User: A binder for this bacterial metal-binding protein has to cover a surface where oily side chains, charged groups and exposed backbone sit close together. How does it bury the first while satisfying the others?

Target: MYRTRRYSADISIGKYLDEYVDVPKFLELCQACPNYNRKWSCPPYDFGPEDYWNKYEKMHIIGTKIIFDEEVIGRKYPSEETNNIVKTVIRQEQSVLLDELLGLEEKYAGSIGLAAGSCNICENCTRPYGNACNHADKLRYSIESLGGDVEKTVKKLLGLELQWMREGNLPEYFLLVNALLTPS

Starting minibinder: MRKRWSEMTDEEKLERLKKTAKALYYLDHGPYSLIGKPELEEMQNMSLEELVDALDRYFPEFNFRERIRQ

Advisor: Each trial probes that by mutating the baseline, the best design so far. All structures and binding effects here, however plausible, are computed rather than measured.

User: Trial 1 is A23->S/L27->E/Y32->K/E39->Q. Binder A23 touches target L29, A32 and C33, while L27 sits against target F26, L29, C30 and C33. Y32 meets target I90, and E39 only grazes the surface. What happens to affinity?

Advisor: It is predicted to fall. S23 hydrogen-bonds to target backbone, K32 reaches target F174, and Q39 stays peripheral. E27 hydrogen-bonds to target N35 but keeps only C33 of its packing partners. Putting a charge on that oily patch is a likely cost, though four mutations share the result.

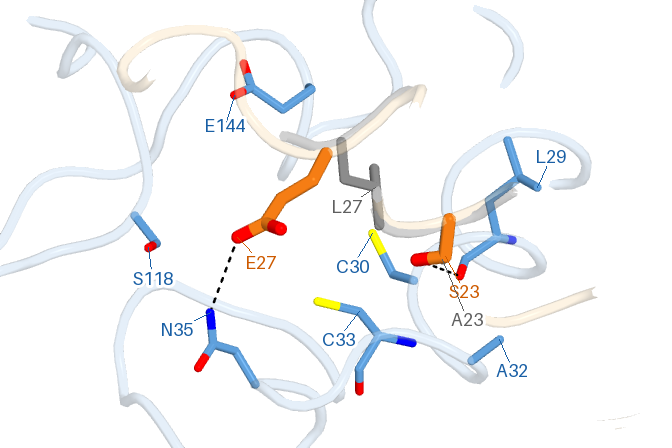
A23->S and L27->E near target L29, C30, A32, C33 and N35, with old side chains gray, new ones orange and target residues blue. Dashes in these pictures mark polar contacts in a single prediction; the discussion ignores those that don't recur across predictions.

User: Trial 2 is H29->L/P31->R, in the loop after helix 1. H29 has no stable partner, and P31 rests on target L176. Is it an improvement?

Advisor: No, it is predicted to be on par. The new leucine meets target E144 and V150, while R31 merely brushes target I90. Gain and loss may cancel.

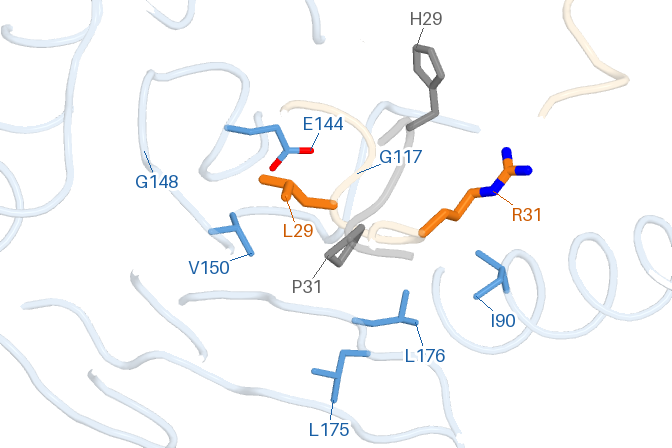
P31->R and H29->L near target I90, E144, V150 and L176.

User: Trial 3 is L34->I/F59->Y/F62->M/F64->Q. Binder L34 touches target M165, F59 has no lasting contact, and F62 and F64 lean on target P34, with F62 also reaching N35. Does it hurt binding?

Advisor: Yes, predicted binding suffers. I34 gains target Y77 and F174 and a backbone hydrogen bond with M165, while Y59 stays unengaged. But M62 keeps only target P34, which binder Q64 and R67 both leave. Uncovering that proline may outweigh the gains.

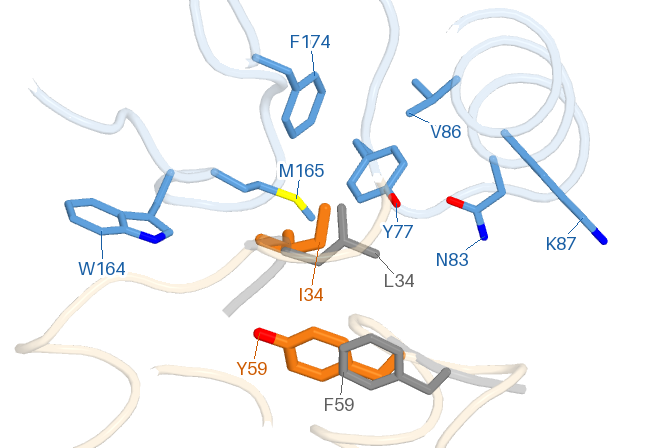
L34->I and F59->Y near target Y77, N83, M165 and F174.

User: Trial 4 is L27->P/E61->Q. L27 covers the oily patch, and E61 forms a salt bridge with target K87. Is this a weaker or stronger partner?

Advisor: Weaker, by prediction. P27 makes no stable contact, Q61 only skims K87, and binder Y26 loses target L29. Proline lacks a backbone NH and may distort helix 1, but the lost bridge could matter too.

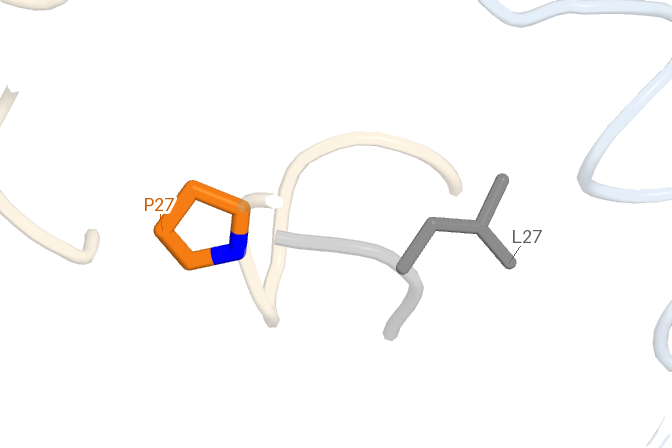
L27->P, with the old binder overlaid on the new pose and no target residue near enough to draw.

User: Trial 5 is R2->V/L27->D. R2 hydrogen-bonds to the backbone of target Q31, and L27 is on its patch. What does that do to affinity?

Advisor: Predicted affinity drops sharply. V2 loses the bond, and D27 gives up the packing and sits near target E144. Lost burial plus repulsion between two acids probably explains much of it, despite a new salt bridge from binder K37 to target E151.

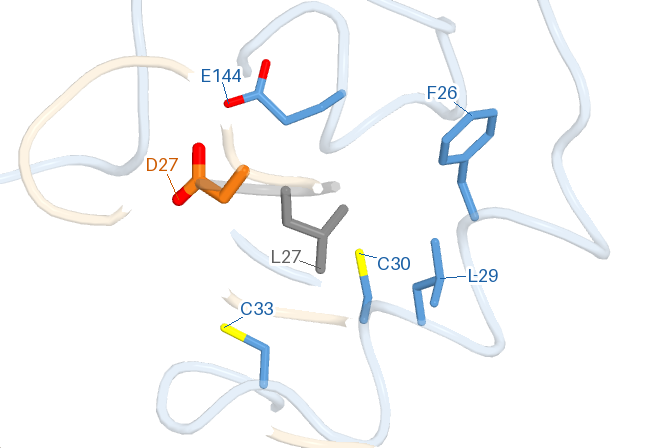
L27->D near target F26, L29, C30, C33 and E144.

User: Trial 6 is K22->Y/R57->H. K22 grazes target L29, and the backbone of R57, in helix 3, hydrogen-bonds to target N83. Does it improve on the baseline?

Advisor: No, it is a predicted step backward. Y22 still only grazes, H57 loses the bond, and binder R2 releases target Q31. Histidine has the same backbone groups as arginine, so the effect is presumably indirect.

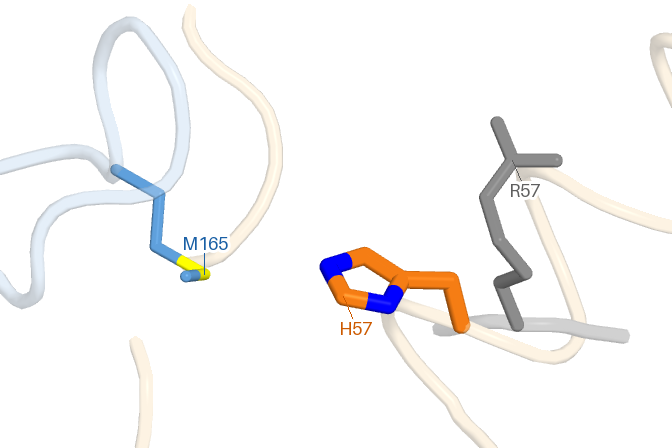
R57->H near target M165.

User: Trial 7 is P31->L/R67->E. P31 touches target L176, while R67, in helix 4, rests on target P34 near the like-charged R38. Before I order it, does it hurt?

Advisor: No, it is predicted to be essentially neutral. Neither new residue holds a contact. Perhaps the old ones contribute little, or relieved repulsion offsets the lost packing.

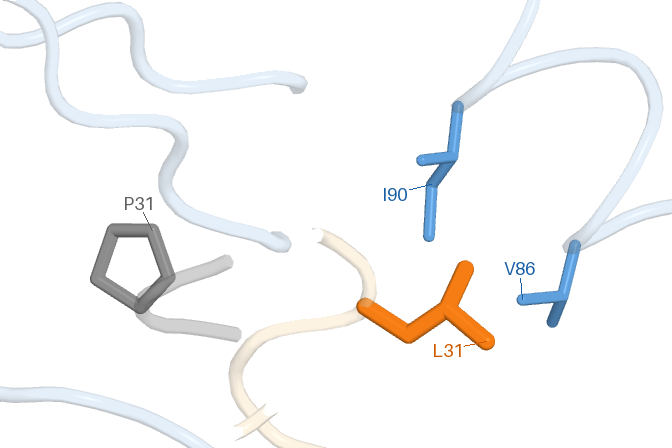
P31->L near target V86 and I90, with the old binder overlaid on the new pose.

User: Trial 8 is Y26->F/P38->E. Binder Y26 lies against target L29, and P38, in helix 2, against target W164. Weaker or stronger?

Advisor: Stronger, the prediction says, so it becomes the baseline. The phenylalanine keeps target L29, E38 just brushes target R166, and the backbone of binder Y58 gains a hydrogen bond to target K87. These contacts don't clearly explain the gain.

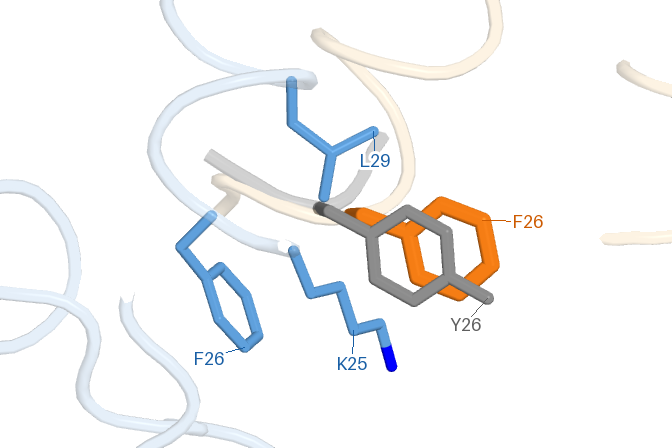
Y26->F near target K25, F26 and L29.

User: Trial 9 is A23->G/L24->Y, both in helix 1. A23 nestles against target L29, A32 and C33, and L24 against target P34. How does affinity respond?

Advisor: It plunges in the prediction, and no reliable bound arrangement emerges. Glycine can loosen a helix and tyrosine may crowd the proline, but these remain guesses.

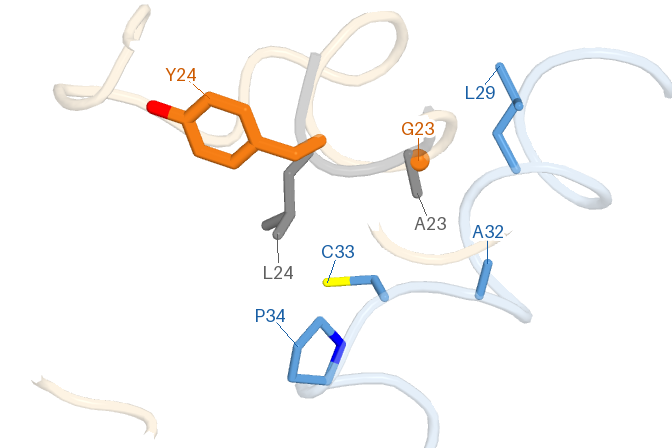
A23->G and L24->Y near target L29, A32, C33 and P34.

User: Trial 10 is L27->F/S33->L. In this baseline L27 touches target L29, C30, C33 and E144, while S33 skims target Q163, W164 and M165. Is it an improvement?

Advisor: No, predicted binding declines. F27 trades target C33 for F26, L33 meets target W164, and binder L34 loses target F174. Shape may matter here as well as oiliness, though either mutation could be responsible.

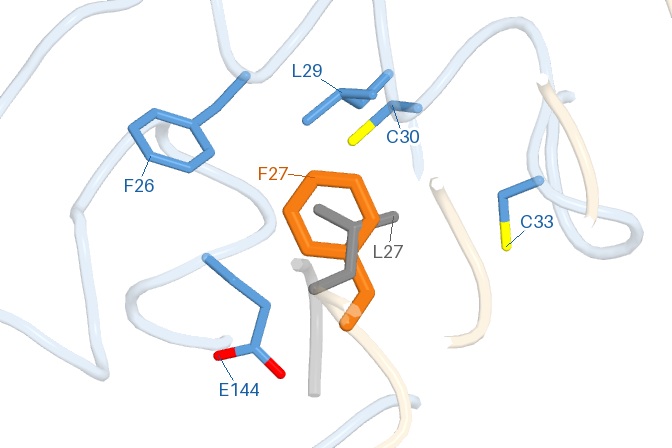
L27->F near target F26, L29, C30, C33 and E144.

User: Trial 11 is P31->H/L34->R. P31 now has no stable partner, and L34 rests on target F174. Does binding suffer?

Advisor: No, the pair is predicted to help, and both mutations carry forward. H31 settles against target A116 and G117, binder H29 gains target E151 and L162, and R34 only brushes target W164 and M165. Histidine may fit where arginine and leucine found no hold, although its effect isn't isolated.

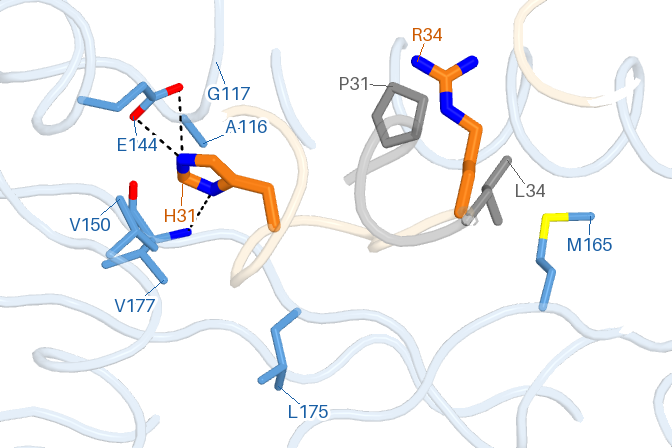
P31->H and L34->R near target A116, G117, E144 and M165, with the old binder overlaid on the new pose.

User: Trial 12 is H29->K/Y32->I. H29 touches target E151 and L162, and Y32 spans target V86, I90 and F174. Weaker or stronger?

Advisor: Neither, as modelled. K29 adds a salt bridge with target E151 and reaches W164, but I32 keeps only target I90. The charge pair may compensate for the missing ring.

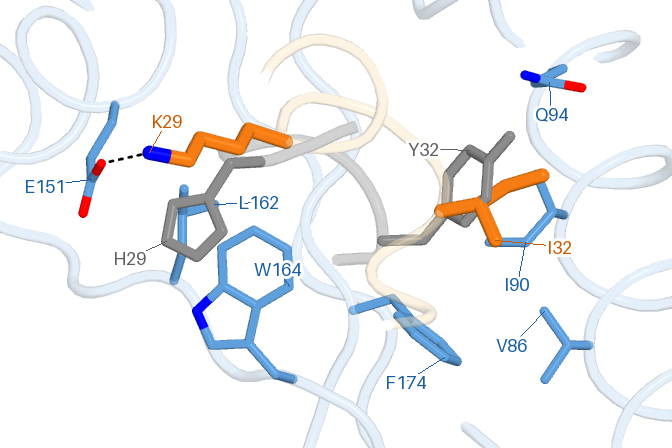
H29->K and Y32->I near target V86, I90, E151, L162 and F174.

User: Trial 13 is F26->E/H29->K/S33->P/K37->P. Binder F26 touches target L29, H29 meets target E151 and L162, S33 meets target W164, and K37 has no steady partner. What happens to affinity?

Advisor: Predicted affinity rises, making this the baseline. K29 bridges to target E151, this time with binder Y32 retained and reaching target L176. Both prolines lie against target W164, and P33 also meets F174. E26 keeps target L29 despite sitting near the like-charged E151. The prolines may stiffen this stretch while covering the tryptophan, but the credit is shared.

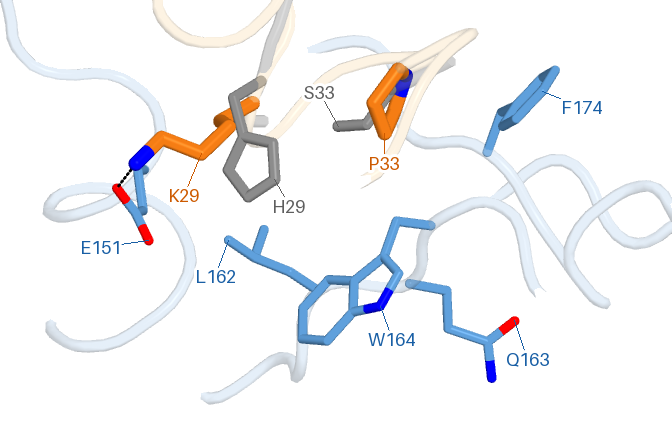
S33->P and H29->K near target E151, L162, W164 and F174.

User: Trial 14 is L27->I/H31->A. L27 touches target F26, L29, C30, C33 and E144. H31 now contacts target A116, V150 and V177, and hydrogen-bonds to E144 and the backbones of L175 and V177. Is it an improvement?

Advisor: No, the prediction is a step backward. I27 loses target F26 and E144, and A31 only skims its neighbors, without those hydrogen bonds. A methyl group cannot replace a polar ring, which is a likely cost alongside the reduced packing.

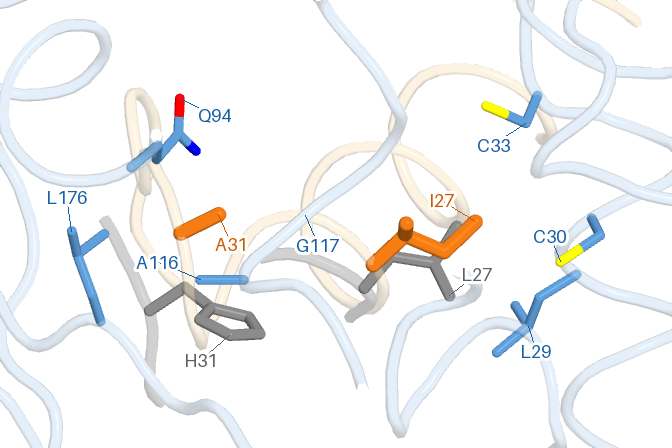
H31->A and L27->I near target L29, C30, C33, A116 and G117.

User: Trial 15 is K29->E/R34->P/G36->P/R67->G. K29 bridges to target E151, R34 rests on target Y77, G36 grazes target W164 and M165, and R67 both packs against target P34 and bonds to its backbone. Does it hurt?

Advisor: Yes, predicted binding suffers badly, and the binder shifts. E29 hydrogen-bonds to target S118 instead, positions 34 and 67 disengage, and P36 stays marginal. Binder H31 loses target V150 and L175. Charge reversal and a constrained loop plausibly dislodge it together.

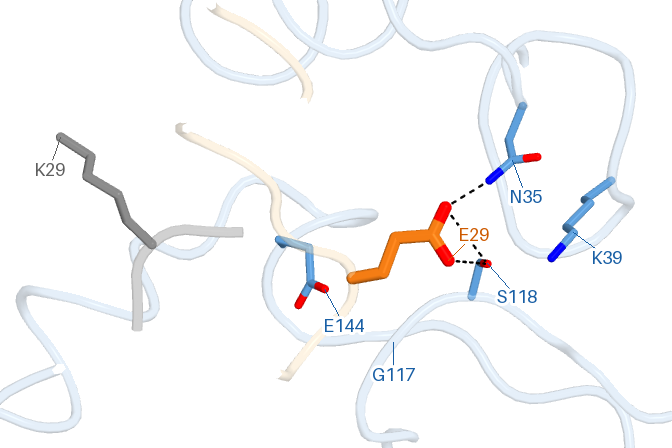
K29->E near target N35, K39, G117, S118 and E144, with the old binder overlaid on the new pose.

User: Which design is best overall?

Advisor: The one from trial 13, which also inherits trials 8 and 11. It is predicted to bind far better than the start, with a confidently modelled interface.

Final design: MRKRWSEMTDEEKLERLKKTAKALYELDKGHYPRIGPEELEEMQNMSLEELVDALDRYFPEFNFRERIRQ

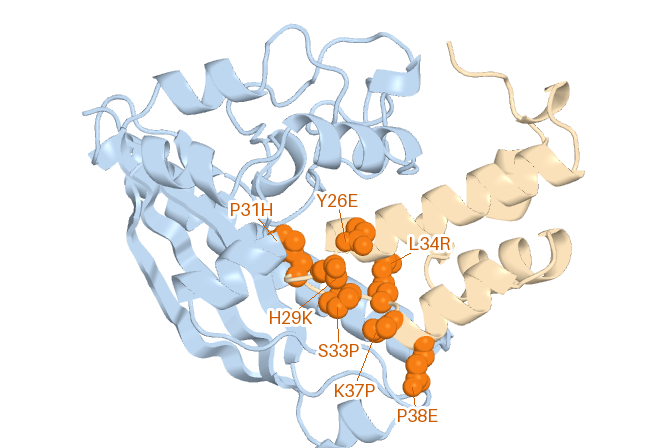
The final complex, with the target pale blue, the binder pale orange and side chains that differ from the start as orange spheres.

User: What does this target want from a binder?

Advisor: The predictions favor small A23 and leucine at 27 against the target's L29 to C33 patch, with binder L24, F62 and F64 covering target P34. In the loop, they favor positive K29 facing target E151, H31 bonding to target E144 and the nearby strand, and aromatic Y32 over target I90, F174 and L176. Prolines at 33 and 37 suit target W164.

They disfavor replacing L27, especially with an acid, as well as shrinking H31, uncovering target P34, pairing G23 with Y24, or combining an acid at 29 with prolines at 34 and 36. Every trial changes several residues, so each single-position preference remains an inference.